Tuning a minibinder against a DUF2478 protein

The target was a DUF2478 domain-containing protein from a Spirochaetales bacterium, and the binder was a 73-residue miniprotein.

Target sequence: MIAIVITGDKNSGKSTFTHTLCSRLDEFGISTGGVIQIPPLPDQDQKEWFLSDQSTGEVRLLLTTEETQGWPRRGRFSINLDTFEWAKERLLASAEKYDFLVVDEIGPLELEGGGYHEALVELADRDEIDSSVGILLAIVRRELLEKVVERYNLEVSQIIDVNNPWEEELDKVVRLE

Starting design: SLEEIEAQIARYERKAADLRQELIAMAAASDGDGDGDEEEERREKKKLEKKFKLKIIGRFERKIRELRRLARQ

This is the structural model for those sequences.
């Protein structure tokens, strides 16, 4: 799969950058689908990460620091498996419909075979058949980049680092020249 | 509206034409003849950039075809 990787340090604003990039792409007539995280508000004692479907605007709770009955835990997080299943369905339904397909964020959960893993494998299989899947916008922490690229056999056309000045990084993608 | 559809077609046609000019420019800038590991990496990166641009052009062309079909209704 052809991918643009959006990377940076933990809490560097990768999801906010991605929302901005999608807005700029839309202005250029380039459609985007997939899933983008909405990080928690600062100052909250219990932190909640929501997942947004880029194509519909639908939002669901993805992760919380609150201990939630029936949700598996990873470190300090309770994981909403129903939201990950919904995300898989949205990614697969969006695979061929949009110019760019956002996957926010590919990390340790996916490397262990959870989270978006099944969706990413199925997208790769579809794209191998007829190259029909949109260009992947993959959000990945800097320290996991090589593992993620190898695990999902990504063909990385660009690496966008959100720790760099954003206008320069946005221009790399928006120019498409 | 028909005017909006035609404006969108023109936008996609211009974007596709710009990308085609970039591909022509890339072809005119021939690869080096070296066989070193660095030269091979440059060739592979250039091939991927071409594949990326061709995929975007193809998607713009699909959008144009769909808009033209819509304009005839």

The binder sat mainly on its second helix. There, Phe52 and Ile56 lay against a hydrophobic patch that included the target's Ile2, Phe100 and Ile135, while Lys51, Lys55, Arg59 and Lys63 paired with acidic target residues. The first helix added hydrogen bonds to the target backbone at Glu27 and Gly29. All structures and binding effects here are computed estimates that only experiments could confirm.

Round 1. Lysine 51 to phenylalanine, lysine 53 to tyrosine and phenylalanine 60 to glutamine, all on the second helix, together scored below the starting design. Lys51 had formed a salt bridge with the target's Glu155, Phe60 had rested on its Ile30, and Lys53 had no stable partner. The variant could not be placed reliably, and no single replacement could be blamed.

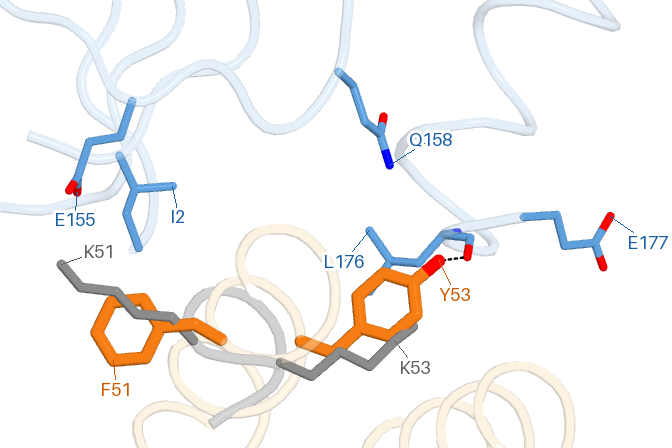
Lysine 51 to phenylalanine and lysine 53 to tyrosine near the target's Ile2, Glu155 and Glu177, with old side chains gray, new ones orange and target residues blue. Here and below, any dashes link polar atoms that lie close in one sampled model; the text counts only contacts that most of the models share.

Round 2. Leucine 48 to glutamate ranked worse. The second-helix leucine had lain along the target's Glu155, Val156 and Ser157. The new binding position was uncertain, but an acid beside Glu155 would plausibly be repelled.

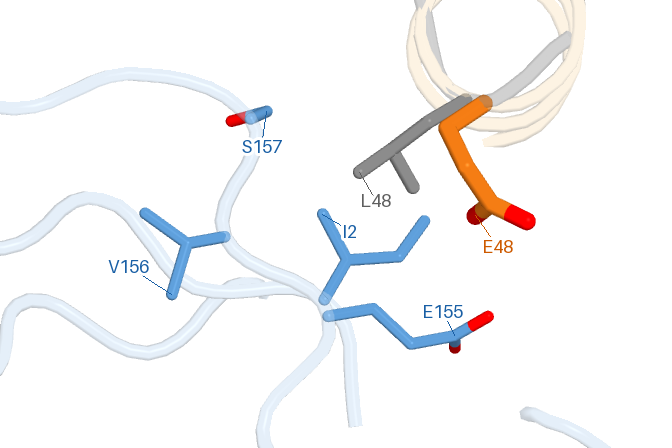
Leucine 48 to glutamate, overlaid on the earlier pose, near the target's Glu155, Val156 and Ser157.

Round 3. Arginine 62 to lysine left the prediction about level. Both side chains only grazed the target's Glu96 from the second helix, and the positive charge was preserved.

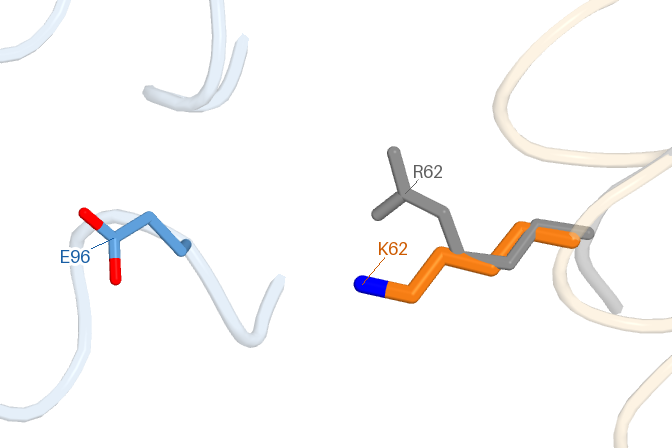
Arginine 62 to lysine near the target's Glu96.

Round 4. Isoleucine 56 to alanine came out behind in the prediction. Isoleucine had covered the target's Phe100 and Ile135. No dependable pose emerged with alanine, whose methyl group was probably too small for that patch.

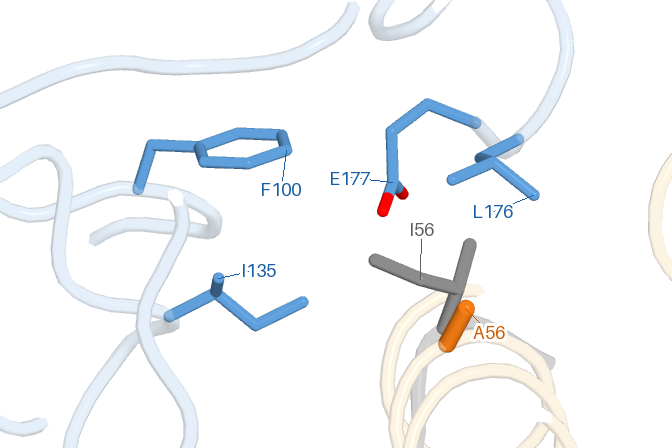
Isoleucine 56 to alanine near the target's Phe100 and Ile135.

Round 5. Lysine 55 to valine brought a predicted loss and an uncertain pose. The lysine had lain across the target's Ile2 and Ile135, paired with Asp127 and hydrogen-bonded to Ser131 and Val133. Valine offers neither that reach nor the charged tip.

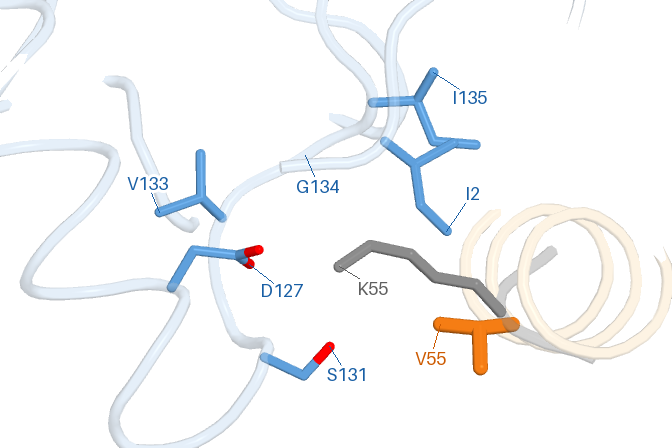
Lysine 55 to valine, overlaid on the earlier pose, near the target's Asp127, Ser131 and Val133.

Round 6. Lysine 51 to glycine scored below the start, with no clear placement. It removed the side chain that had touched the target's Ile2 and paired with Glu155. Glycine may also have loosened the helix.

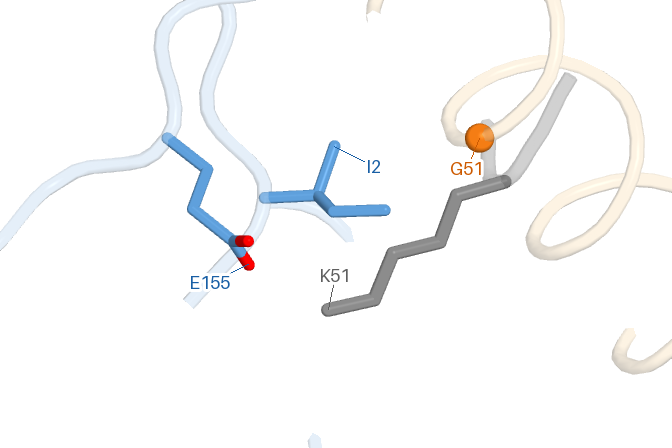
Lysine 51 to glycine near the target's Ile2 and Glu155.

Round 7. Glutamate 22 to isoleucine, on the first helix, gave a large predicted gain and became the current lead. Glutamate had only brushed the target's Glu177, whereas isoleucine settled against it, so removing a repulsion between acids may have helped. The binder's Lys53 also reached Glu177 and its Phe60 met Leu176, although its Ile56 left Phe100.

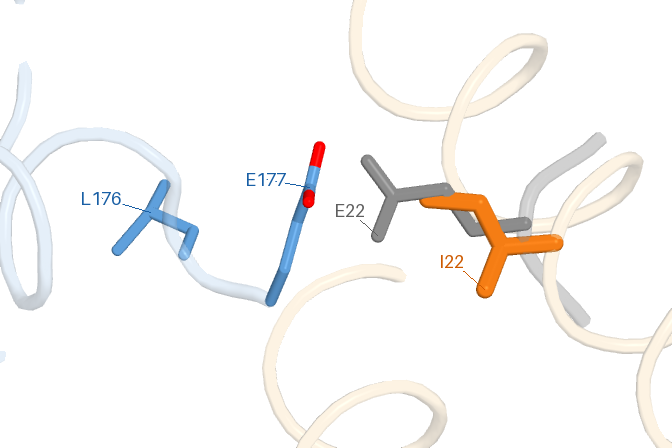
Glutamate 22 to isoleucine near the target's Leu176 and Glu177.

Round 8. Tyrosine 12 to glutamine, leucine 19 to valine and lysine 63 to histidine ranked far worse than the current lead. On the first helix, Tyr12 had bonded to the target's Gly29 backbone and Leu19 had skimmed its Leu176. Lys63 had paired with the target's Asp99, something a mostly neutral histidine would do poorly. The pose was unresolved, as was each replacement's share of the loss.

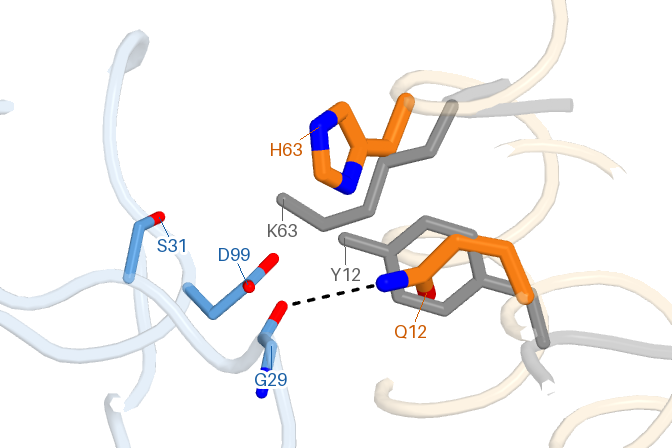
Lysine 63 to histidine and tyrosine 12 to glutamine near the target's Gly29, Ser31 and Asp99.

Round 9. Isoleucine 56 to methionine came out ahead in the prediction and was carried forward. Isoleucine had been touching the target's Ile135 and Leu176. Methionine kept Leu176 and traded Ile135 for Asp99 and Phe100, perhaps thanks to its longer, flexible chain. The binder's Arg11 and Leu19 gained contacts, while its Ile22 and Lys53 let go of the target's Glu177.

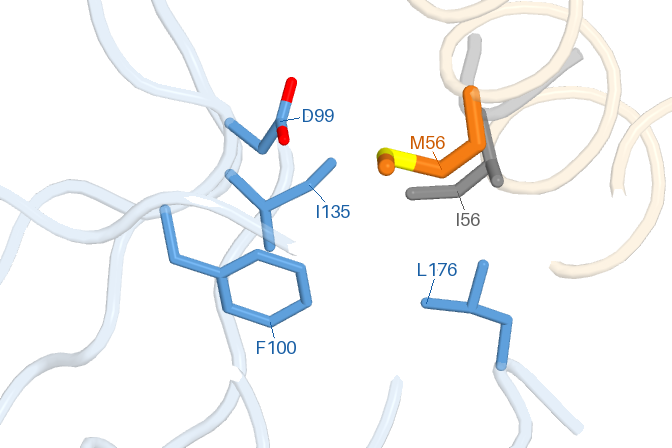
Isoleucine 56 to methionine near the target's Asp99, Phe100, Ile135 and Leu176.

Round 10. Lysine 15 to glutamate, leucine 48 to lysine and phenylalanine 52 to tyrosine produced a large predicted loss. First-helix Lys15 had bonded to the target's Phe28 backbone, a job that glutamate suits poorly. Leu48 and Phe52 had both touched the target's Ile2, and added charge or a hydroxyl could be costly to bury there. Any of them might explain the result, and no trustworthy pose remained.

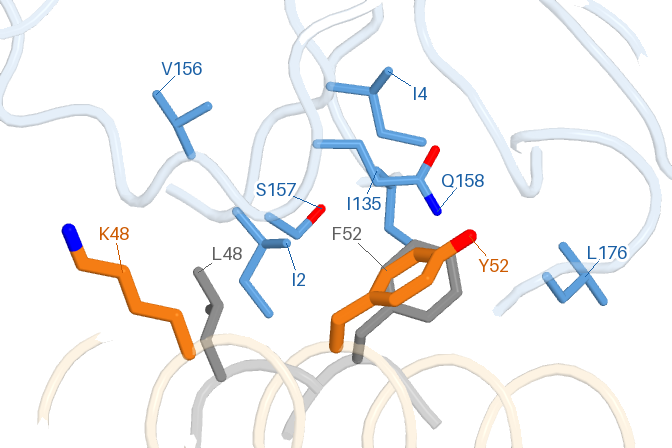
Phenylalanine 52 to tyrosine and leucine 48 to lysine near the target's Ile2, Ile135 and Val156.

Round 11. Arginine 11 to lysine, leucine 48 to glutamate and lysine 51 to tyrosine scored far below the current lead, without a settled pose. First-helix Arg11 had contacted the target's Glu27 and Phe28. The other replacements put an acid near the target's Glu155 and removed its salt-bridge partner. Glu48 had already fared poorly alone, but the others may have contributed.

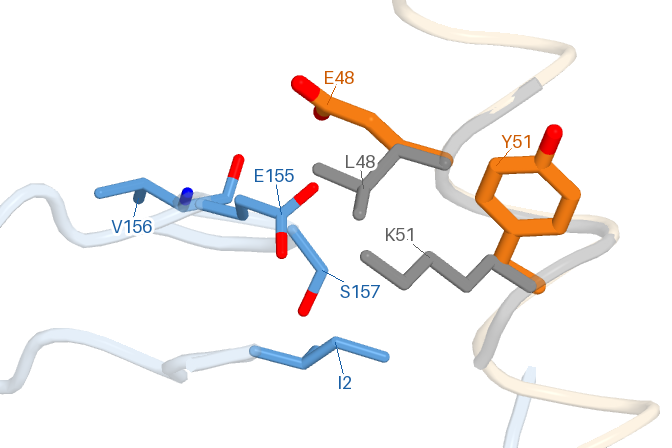
Leucine 48 to glutamate and lysine 51 to tyrosine, overlaid on the earlier pose, near the target's Ile2 and Glu155.

Round 12. Glutamate 49 to lysine ranked about the same and was not kept. This second-helix position had lacked a lasting contact, and lysine bonded to the target backbone at Ser157 and Glu177. Possibly offsetting that, the binder's Lys55 left the target's Gly134 and its Met56 left Asp99.

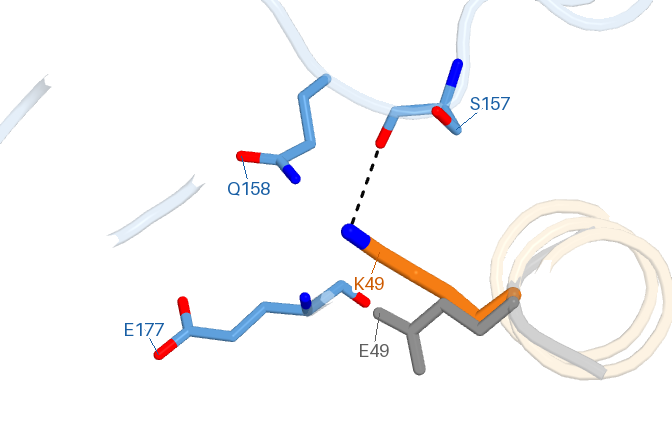
Glutamate 49 to lysine near the target's Ser157 and Glu177.

Round 13. Phenylalanine 60 to arginine came out far behind in the prediction. Arginine formed a salt bridge with the target's Asp99 but gave up the ring's contact with Leu176. The binder's Leu19 and Met56 also lost Leu176, and Met56 lost Phe100, suggesting that hydrophobic packing mattered more than another charge pair.

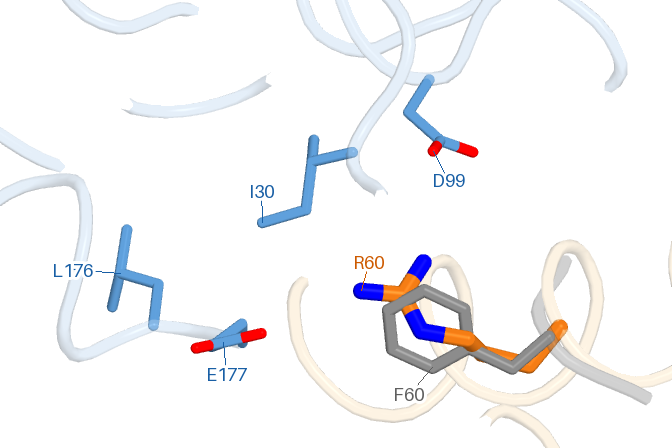
Phenylalanine 60 to arginine near the target's Asp99 and Leu176.

Round 14. Phenylalanine 60 to tryptophan ranked far worse. Tryptophan kept the target's Leu176 and added a hydrogen bond to Asp99. The binder's Lys15 gained contact with Gly29, but its Arg11 and Tyr12 lost their bonds to the target backbone. The bigger ring may have displaced the first helix.

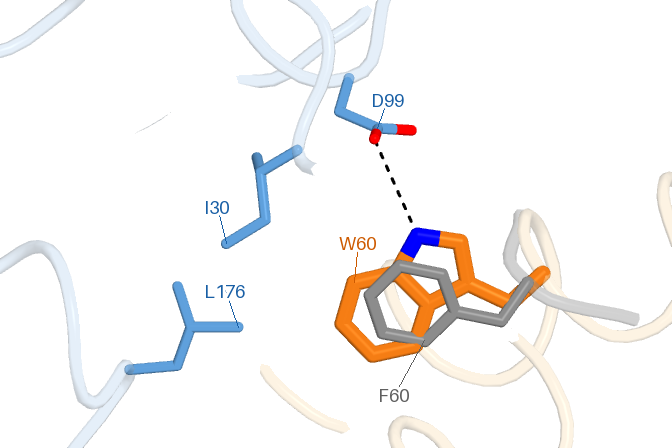
Phenylalanine 60 to tryptophan near the target's Ile30, Asp99 and Leu176.

Round 15. Leucine 48 to tyrosine, glutamate 49 to lysine and leucine 54 to arginine together scored above the current lead and took its place. Tyr48 stayed on the target's Glu155 and Val156 but left Ile2 and Ser157. Lys49 again bonded to the target backbone, and second-helix position 54 remained without a partner. The binder's Tyr12, Lys51 and Phe52 gained packing, while its Lys55 and Met56 shed some contacts. Lys49 alone had made little difference, so the cause of the predicted gain remained open.

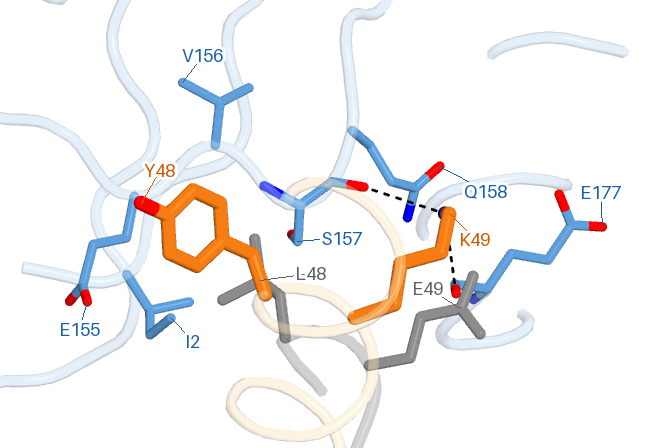
Leucine 48 to tyrosine and glutamate 49 to lysine near the target's Glu155, Val156, Ser157 and Glu177.

Round 16. Glutamate 66 to aspartate left the ranking essentially unchanged and was set aside. Neither acid engaged the target from this second-helix position, although the binder's Arg11 picked up a bond to the target's Phe28 backbone.

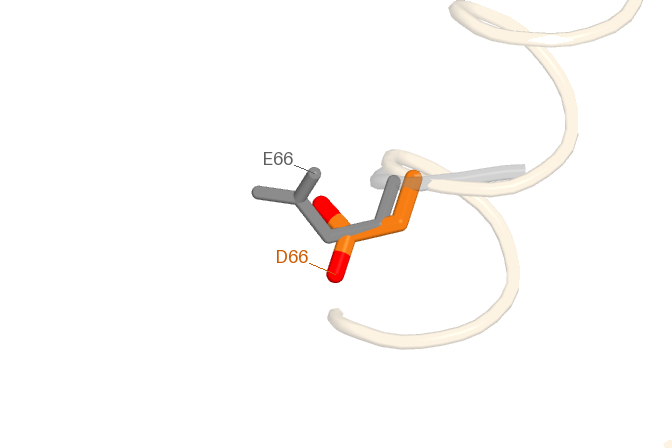
Glutamate 66 to aspartate, with no target residue close enough to draw.

Round 17. Methionine 56 to isoleucine meant a large predicted loss and no reliable placement. Methionine had rested on the target's Phe100. As in round 9, the longer, unbranched side chain seemed the better fit.

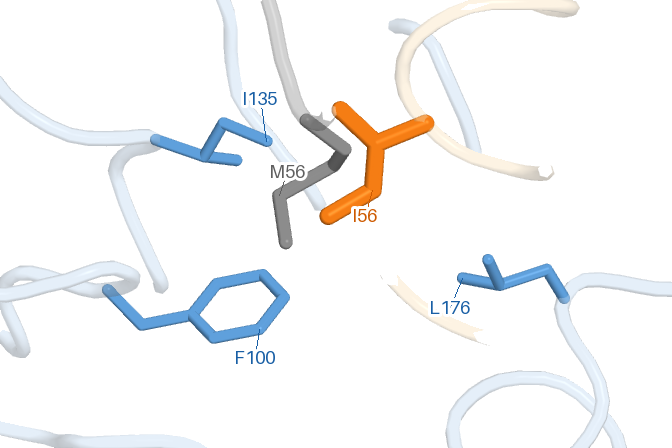
Methionine 56 to isoleucine near the target's Phe100, Ile135 and Leu176.

Round 18. Lysine 55 to arginine scored far below the current lead. Lysine had paired with the target's Asp127, bonded to the Ser131 and Val133 backbone and touched Ile135. Arginine preserved the charge, yet its pose was uncertain. Taken with valine's result, this suggested a site that needs both lysine's reach and its compact tip.

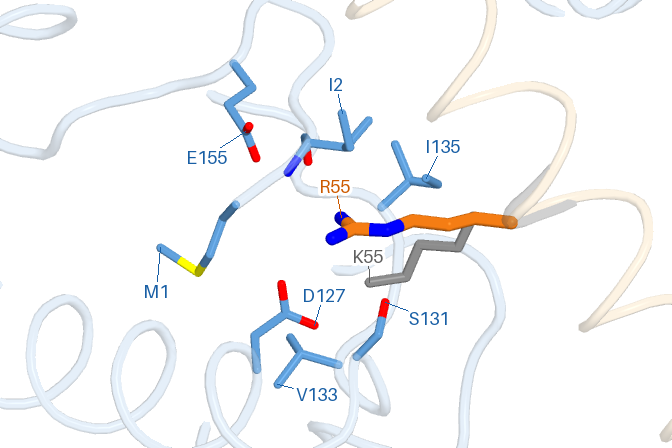
Lysine 55 to arginine, overlaid on the earlier pose, near the target's Asp127, Ser131 and Val133.

The best design came from round 15 and carried Ile22, Tyr48, Lys49, Arg54 and Met56. It ranked far better than the start, with a confidently predicted interface.

Final design: SLEEIEAQIARYERKAADLRQILIAMAAASDGDGDGDEEEERREKKKYKKKFKRKMIGRFERKIRELRRLARQ

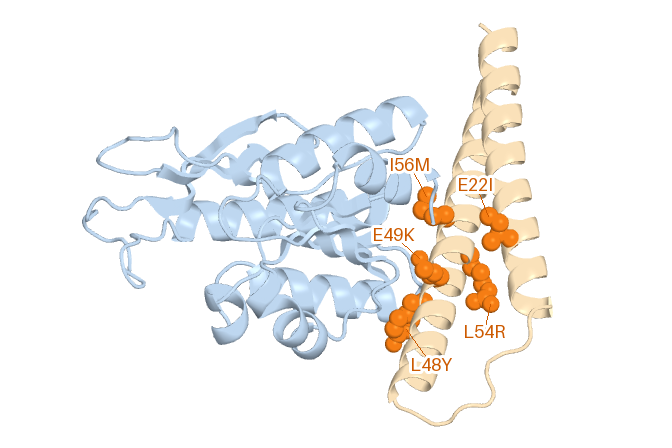
The final complex, with the target pale blue, the binder pale orange and side chains that differ from the start as orange spheres.

For this target, the predictions favor a hydrophobic center ringed by positive charges. The center is the binder's Phe52 over the target's Ile2, Ile4 and Ile135, Met56 on Phe100, and Phe60 on Ile30 and Leu176. Around it, the binder's Lys51 pairs with the target's Glu155, Lys55 with Asp127, and Arg59 and Lys63 with Asp99, while Tyr12 and Lys15 hold the target backbone at Gly29 and Phe28. Isoleucine is preferred to glutamate at binder position 22, and Tyr48, Lys49 and Arg54 are supported only as a group.

On the binder, the predictions argue against an acid at 48, glycine at 51, valine or arginine at 55, shorter side chains at 56, and arginine or tryptophan at 60. An extra polar contact is not expected to help if it costs existing packing or backbone bonds.